Design review of a minibinder against an HD/PDEase domain-containing protein

A lysine stood out at this site on the target, an HD/PDEase domain-containing protein. Its positive charge lay at one end of a helical strip of alanine, valine and isoleucine, with a histidine-bearing loop nearby.

Target sequence: MEKRTEQQAAVMEVIIQKAEQFVQQQLEHDHSGHDWWHIDRVRKLSLKIAAQEGADSFICELAALLHDVADEKLNDSKQAGLDKVEQWLRLHVSDSGVITHVMTIIATMSYNGGQNPPMETLEGQVVQDADRLDALGAIGIARTFMYAGSKGTMMHHPDKDFSQHDYRATGKSAIYHFYEKLLKLKDLMNTAYAKEMAAVRHQWMEMYLEQFYREWNADDQ

Starting binder, 89 residues: DDDDAEKFSPLTEEQKEFFKELFLVYFDGKVPSDEELSDDSPDVKAFYQQIAKFFKAEGMGDLFELAEGMTPADFLKILRDALFGAENQ

Predicted structure:
């Protein structure tokens, strides 16, 4: 990484501040999992991982802040969301390389149950890892049930065989989502540091599930 | 006052470009109008504080202090005009 002058760092600090304001404005009415606090946690995780992995913290922080603004749920389309973020970047960031890099990270990050292309840069890997980590551990468990509640989804369908993996949407549960996606995320981490963090968060989820089943069956004790 | 713009003649071209960039970042890629430079604006307050920090760090605190009688908005209007000129506004 090239060394940054004190003046460049001061400009970057303002860009981050303006990005925070922009993101908070864009998310003002969204209560379903694209809230400011999710983004703030992803930013903190991104900066922590970036420091350990030697990634560019400005690229990571900016991408982390902006990553959900382009989401299809917040825009008329995915492309409209990407265009909005790119326009914002062009107004506030003078370095076209930074704009292109951040846009590539955001465009690549989406996960809708399919396979995305591999994240090609360390900065992108860091931000993707951070976003996935927020779906794990105590926070991930809480987010899973909050989302299920917002959709009217059941906590658990004890009569369903998860080994089939082809449940209809009305038959899926919050617990099924653990097996469908969340318990797989530790194996999808890109960076060594995120793999270590994910292993710990994954262990919490396994302990939670064990206790959940005991309580569900009145077998605790 | 036309004499207020001369306060910033000691700034190097590099320093002028730095402040120009800050103006554009704070004001969404545009040179702000007089209305946008309001003392009630959090951006004006934050930008002014950042400029004060810069002047202190560069040993230009005396130049900044010589802007006596100015509000943050008044200071920024004069700095804007010195950096961008009346014809660019």
């Amino acid at each position: 990484m090239e060394k940054r002058t004190e003046q460049q760092a001061a400009v970057m600090e303002v860009i981050i501040q303006k990005a925070e304001q922009f993101v908070q404005q864009q998310l003002e009415h969204d209560h379903s999992g694209h809230d400011w606090w999710h983004i703030d946690r992803v930013r903190k995780l991104s900066l922590k991982i970036a420091a350990q992995e030697g990634a560019d913290s400005f690229i990571c922080e900016l991408a982390a802040l902006l990553h959900d603004v382009a989401d299809e749920k917040l825009n008329d389309s995915k492309q409209a969301g990407l265009d909005k973020v790119e326009q914002w970047l062009r107004l506030h960031v003078s370095d076209s390389g930074v704009i292109t890099h951040v846009m590539t990270i955001i465009a690549t990050m989406s996960y809708n149950g399919g396979q995305n292309p591999p994240m090609e840069t360390l900065e992108g890997q860091v931000v993707q890892d951070a976003d996935r980590l927020d779906a794990l551990g105590a926070i991930g468990i809480a987010r899973t049930f909050m989302y299920a509640g917002s959709k009217g989804t059941m906590m658990h369908h004890p009569d369903k065989d998860f080994s089939q993996h082809d449940y209809r949407a009305t038959g899926k549960s919050a617990i099924y989502h653990f097996y469908e996606k969340l318990l797989k995320l530790k194996d999808l981490m890109n960076t060594a540091y995120a793999k270590e963090m994910a292993a710990v968060r994954h262990q919490w989820m396994e302990m939670y599930l064990e206790q959940f089943y005991r309580e569900w069956n009145a077998d605790d004790q | 006052d036309d004499d207020d713009a001369e306060k910033f003649s000691p700034l190097t071209e590099e320093q002028k470009e730095f402040f120009k960039e800050l103006f554009l970042v704070y004001f969404d890629g545009k040179v702000p109008s007089d209305e946008e430079l309001s003392d009630d604006s959090p951006d004006v307050k934050a930008f002014y504080q950042q400029i004060a920090k810069f002047f202190k760090a560069e040993g230009m605190g005396d130049l900044f202090e010589l802007a006596e009688g100015m509000t943050p908005a008044d200071f920024l209007k004069i700095l804007r005009d010195a950096l961008f000129g009346a014809e660019n506004q």

Every structure and every effect on binding described here was computed, not measured.

In the starting model, the binder's second helix laid F18, E21, L22, V25 and Y26 along the target helix bearing A10, V11, V14 and I15. Binder D28 and D43 formed salt bridges with the lysine, target K18. Each trial made one or more replacements in the template, meaning the best binder up to that point.

Trial 1. D28Q may, by prediction, render the binder far less potent than the template at binding the target. Binder D28, in the loop after the second helix, had paired with target K18 while hydrogen bonding to target H92 and resting against it. With glutamine there, the binder could not be placed reliably on the target. Glutamine can still form hydrogen bonds, so the loss of charge, the extra length or both probably mattered. The template kept D28.

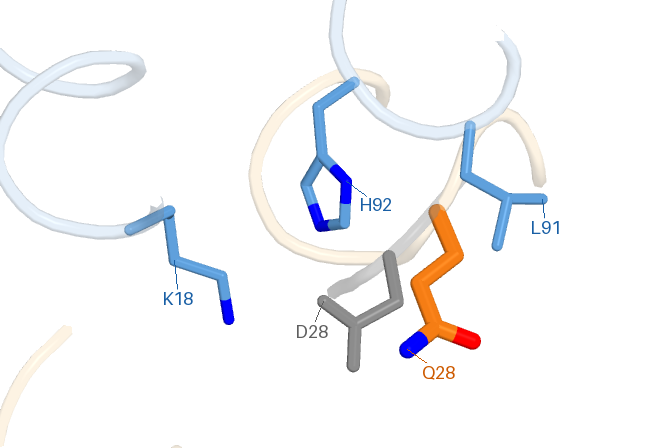
D28Q is shown with the old side chain in gray, the new one in orange, and target K18, L91 and H92 in blue. Dashes in these pictures mark polar contacts in a single prediction; only those that persist from model to model count as bonds in the text.

Trial 2. The takeaway for E14K was that predicted binding deteriorated. This position in the binder's second helix only grazed target Q7, whether it held glutamate or lysine, so the contacts did not explain the decline. A longer-range effect of reversing the charge was possible. The replacement was dropped.

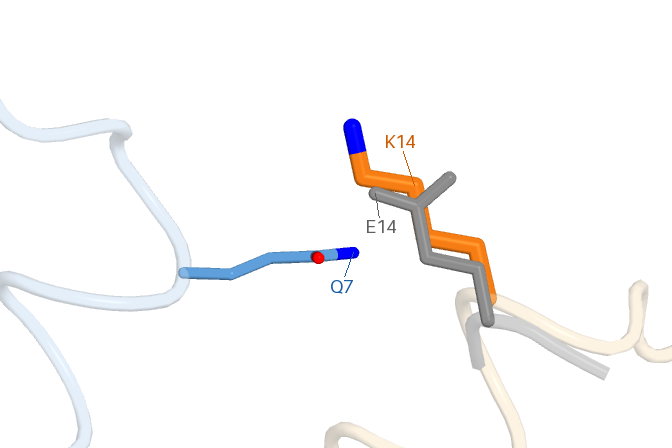
E14K is shown beside target Q7.

Trial 3. Once E21P and L24F were made, the modelled interaction with the target stayed about as it was in the template. In the second helix, binder E21 had lain against target V11 and hydrogen bonded to target S94, whereas proline merely brushed target Q7 and V11. Binder L24 had skimmed target L91, and phenylalanine found no lasting partner. Elsewhere, binder F18 lost target V11, but binder L22 gained packing against target A10, and binder Y26 against target Q17 and K18. These gains may have offset the losses and proline's usual cost in a helix. Neither replacement was carried forward.

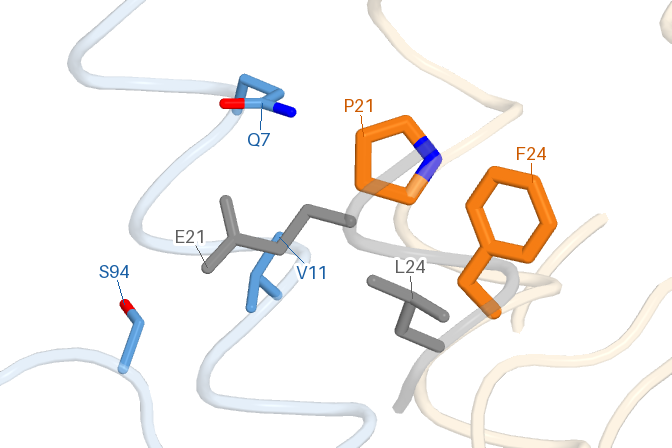
E21P and L24F are shown with target Q7, V11 and S94.

Trial 4. Introducing D43E brought a decline in predicted binding. Binder D43, in the third helix, had formed a salt bridge with target K18, while glutamate held no consistent contact with the target. Since the charge was unchanged, the additional methylene probably left the carboxylate less well placed to meet the lysine. The template retained D43.

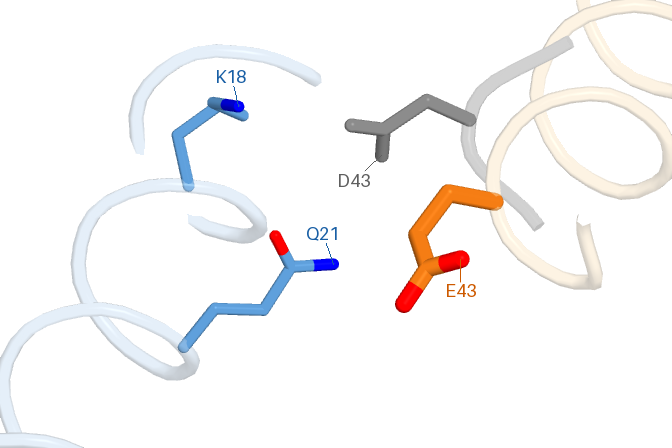
D43E is shown with target K18 and Q21.

Trial 5. D28H was computed to be highly unfavorable for binding. In place of the loop aspartate's hold on target K18 and H92, there was again no dependable model of the complex. Histidine is bulkier than aspartate and mostly neutral. Together with the glutamine result, this suggested that polarity alone was insufficient and that the position suited a small, negatively charged side chain. D28 stayed.

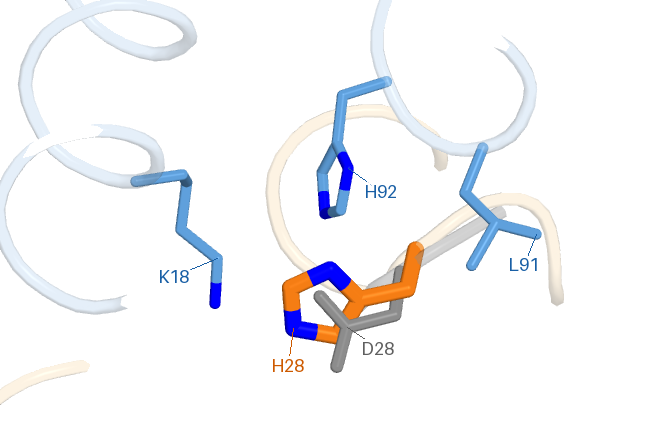
D28H is shown with target K18, L91 and H92, the variant being superimposed on the earlier design's pose.

Trial 6. The L22I variant was assessed next, and its predicted binding was stronger than that of the template. Leucine and isoleucine alike sat against target V11 from the binder's second helix. The new contact appeared in the third helix, where binder E58 gained a hydrogen bond to target Q7. Isoleucine branches closer to the backbone and may have adjusted how the helices settled on the target, although the local contacts did not establish this. The L22I variant became the template.

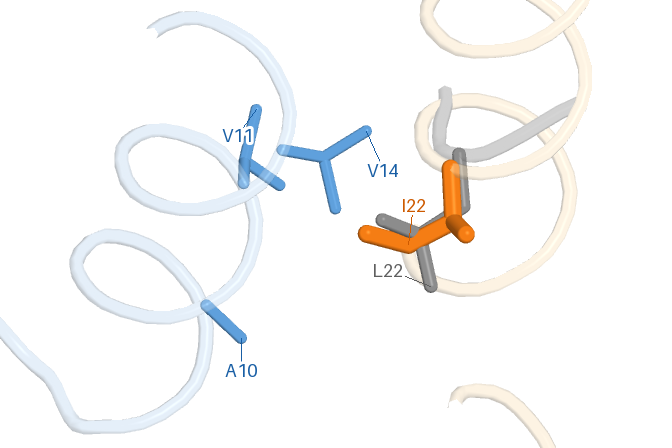
L22I is shown with target A10, V11 and V14.

Trial 7. V25I with E58K may leave the binder much less potent than the template at binding the target, according to the prediction. In the second helix, binder I25 preserved valine's packing against target V14 and I15. In the third, binder E58 had packed against target Q7 and hydrogen bonded to it, but lysine scarcely reached it. Binder I22 picked up target V14 and binder Y26 leaned on target K18, while binder D28 stopped packing against target H92. Either replacement could have caused the decline, and neither was kept.

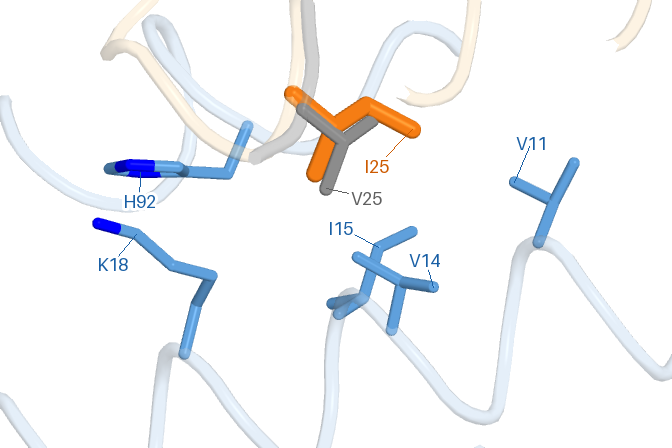
V25I is shown with target V11, V14, I15, K18 and H92.

Trial 8. For E21A with F54L, the takeaway was that computed binding deteriorated sharply. Alanine at binder position 21 gave up the hydrogen bond to target S94 and most of the contact with target V11. Binder F54, in the third helix, had covered target A10 and V14 in the template, whereas leucine only glanced off A10. Such small target side chains leave room for a broad aromatic ring, which leucine probably could not match. Loss of E21 had been tolerated in trial 3, which cast suspicion on F54L without isolating it. Both replacements were discarded.

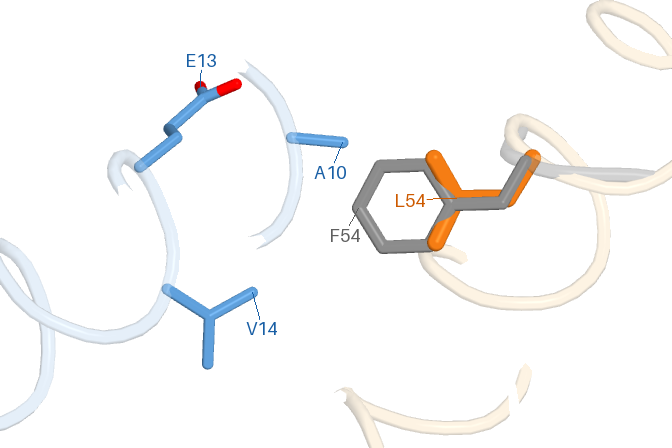
F54L is shown with target A10, E13 and V14.

Trial 9. Once V25I and F47M were made, the predicted interaction with the target was severely undermined. Binder I25 still met target V14 and I15, and position 47 in the third helix had no persistent target contact with either side chain. The changes lay around them. Binder D28 lost its packing against target H92, binder F54 left target A10, and the hydrogen bond to target Q17 passed from binder Q50 to Y26. New contacts of binder I22 with target V14 and binder D43 with target K18 apparently did not compensate. The template was unchanged.

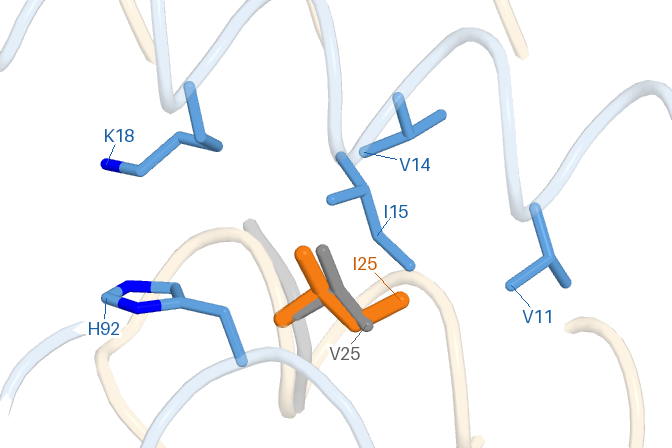
V25I is shown among target V11, V14, I15, K18 and H92.

Trial 10. Introducing D3P and F54Y gave an improvement in predicted binding. Binder position 3, in the first helix, did not engage the target before or after. At position 54, tyrosine preserved the ring's packing against target A10 and V14 and added a hydrogen bond to target E13. A hydroxyl on an aromatic ring suits a nonpolar patch bordered by a carboxylate, so F54Y was the likelier contributor, though it was not tested alone. Both replacements joined L22I in the template.

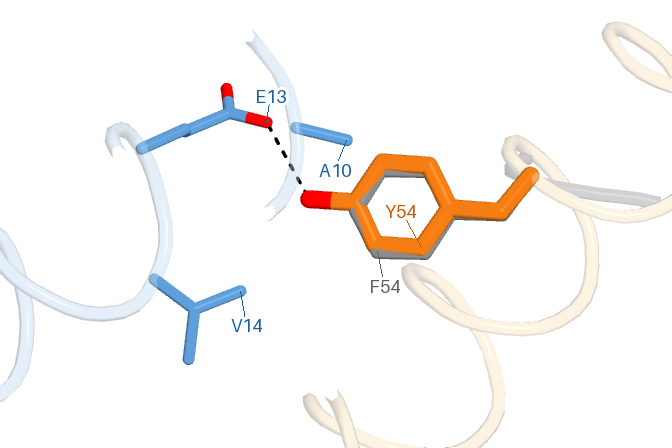
F54Y is shown with target A10, E13 and V14.

Trial 11. V25I with Q50L was modelled as unfavorable for binding. In this template binder V25 reached target H92 as well as V14 and I15, and isoleucine lost the H92 contact. Binder Q50, in the third helix, had hydrogen bonded to target Q17. Leucine's side chain cannot do that, and it made only a faint contact with target V14. Binder I22 gained target V14 and binder Y54 bonded to the backbone of target A10, but the losses seemed to weigh more. The pair was set aside.

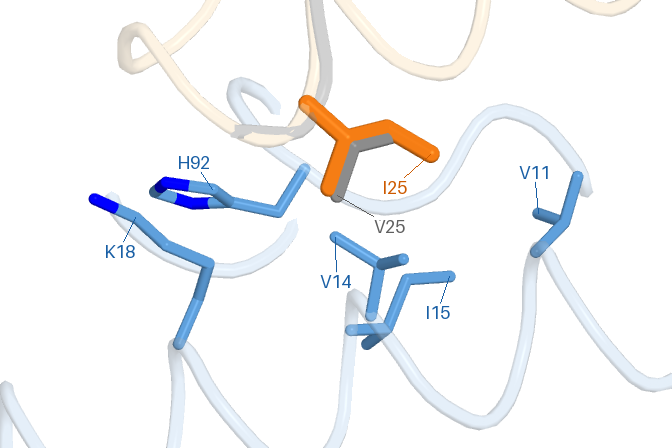
V25I is drawn with target V11, V14, I15, K18 and H92.

Trial 12. The variant carrying V25I and E35A was assessed, and its computed binding was far weaker than the template's. Binder position 35, in a loop, had no stable target contact as glutamate or alanine. Binder I25 kept target V14 and I15, and binder I22 again gained V14. However, binder positions 25 and 28 no longer packed against target H92, nor binder E58 against target Q7. Isoleucine's extra carbon may have disturbed a close fit, although an indirect effect of E35A could not be excluded. Neither replacement was adopted.

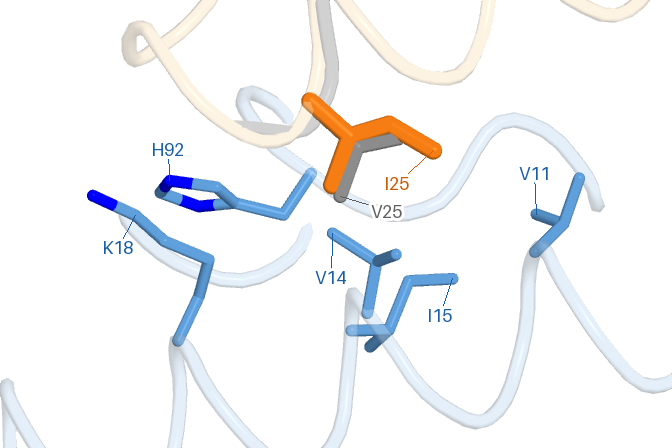
V25I appears alongside target V11, V14, I15, K18 and H92.

Trial 13. E58K alone may render the binder far less potent than the template at binding the target, as modelled. Binder E58's hydrogen bond and packing with target Q7 dwindled to a passing contact. Nearby, binder Y54 lost its hydrogen bond to target E13 and its packing against target V14, bonding instead to the backbone of target A10. Glutamate can accept a hydrogen bond from glutamine's amide while charged lysine cannot, and losing that link may have unsettled the third helix on the target. The template kept E58.

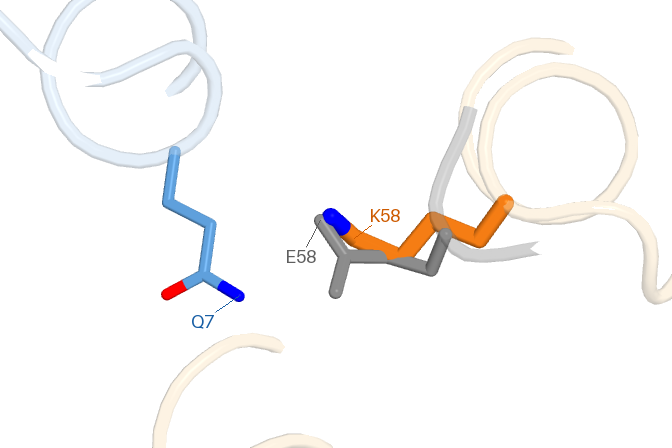
E58K is shown beside target Q7.

Trial 14. The takeaway for V25I with E58K, now on the template containing Y54, was that predicted binding deteriorated greatly. Binder K58 exchanged target Q7 for a salt bridge with target E6, and binder D43 paired with target K18. Meanwhile, binder positions 25 and 28 lost their packing against target H92, binder Y54 came off target A10, and binder Y26 took over from Q50 at target Q17. The new salt bridges appeared to be a poor trade for the original fit. The template stood.

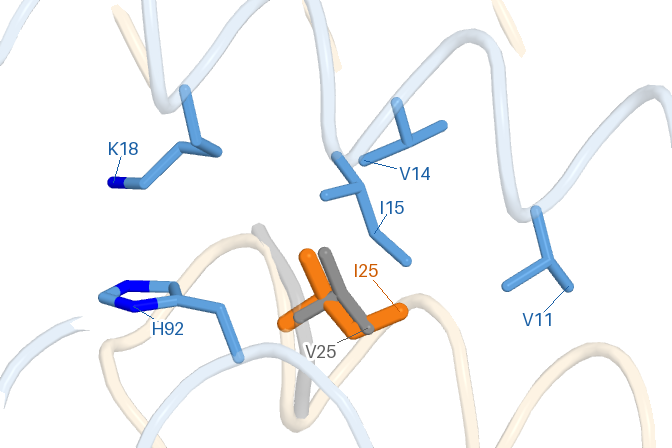
V25I is shown near target V11, V14, I15, K18 and H92.

Trial 15. Once N88L was made, the predicted interaction with the target was preserved much as in the template. This position, in the binder's fourth helix near the end of the chain, made no sustained target contact as asparagine or leucine. The added hydrophobic surface presumably had nothing on the target to cover. The replacement was not carried forward.

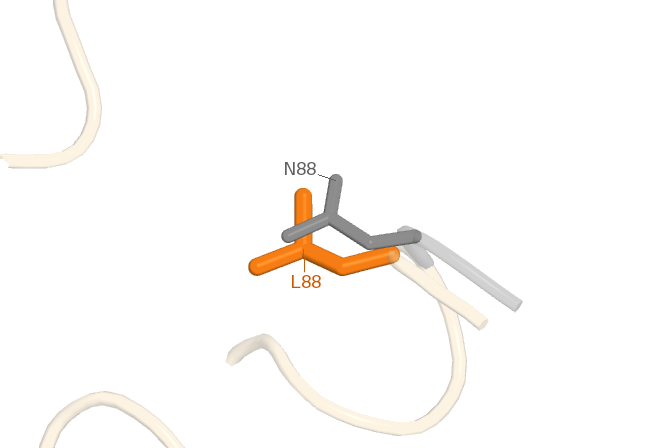
N88L is shown with no target residue close enough to draw.

Trial 16. Introducing F47M alone produced a steep decline in computed binding. Neither side chain at this third-helix position was in regular contact with the target, yet the neighboring polar contacts changed. Binder K53 lost its salt bridge and binder Y54 its hydrogen bond to target E13, and binder Q50 moved from target Q17 to the backbone of target A10. Binder D43 paired with target K18, but binder E58 drew near the like charge of target E6. The phenylalanine may have braced the helix from within the binder in a way that flexible methionine could not. F47 was retained.

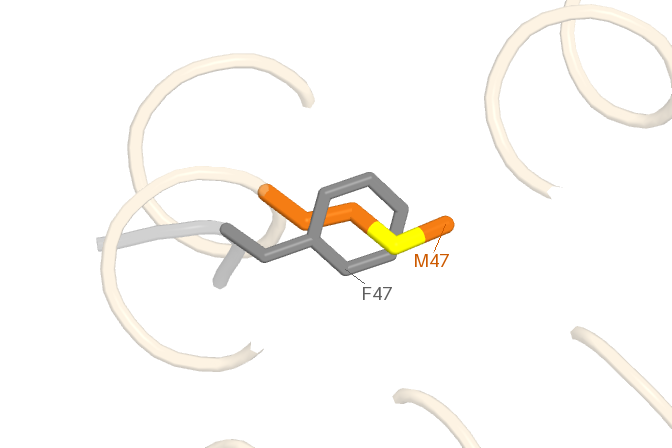
F47M is shown with no target residue within drawing range.

The best design overall came from trial 10 and carried D3P, L22I and F54Y. Its interface was modelled with confidence, and it was predicted to bind far better than the starting design.

Final binder: DDPDAEKFSPLTEEQKEFFKEIFLVYFDGKVPSDEELSDDSPDVKAFYQQIAKYFKAEGMGDLFELAEGMTPADFLKILRDALFGAENQ

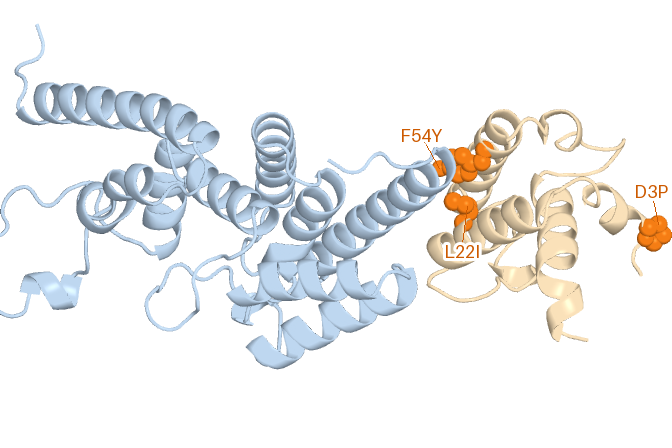
The whole final complex is shown with the target in pale blue, the binder in pale orange, and the side chains changed by D3P, L22I and F54Y as orange spheres.

The predictions favored a nonpolar face against target A10, V11, V14 and I15, supplied by binder F18, I22, V25, Y26 and Y54. Isoleucine was preferred to leucine at position 22, and tyrosine seemed best at position 54, where it also reached target E13. Around this face, the predictions favored a short acid at binder position 28 for target K18 and H92, and glutamate at binder position 58 for target Q7. Binder E21, Q50 and K53 met target S94, Q17 and E13 respectively, though their separate contributions were not established.

The predictions argued against glutamine or histidine at binder position 28, lysine at 14 or 58, and methionine at 47, where phenylalanine mattered without directly engaging the target. Aspartate was also preferred to glutamate at binder position 43, although its salt bridge was absent from the final model. Every variant containing V25I fared worse, so valine remained the safer choice, with the caveat that V25I was never tried alone and that its partners E58K and F47M were damaging by themselves.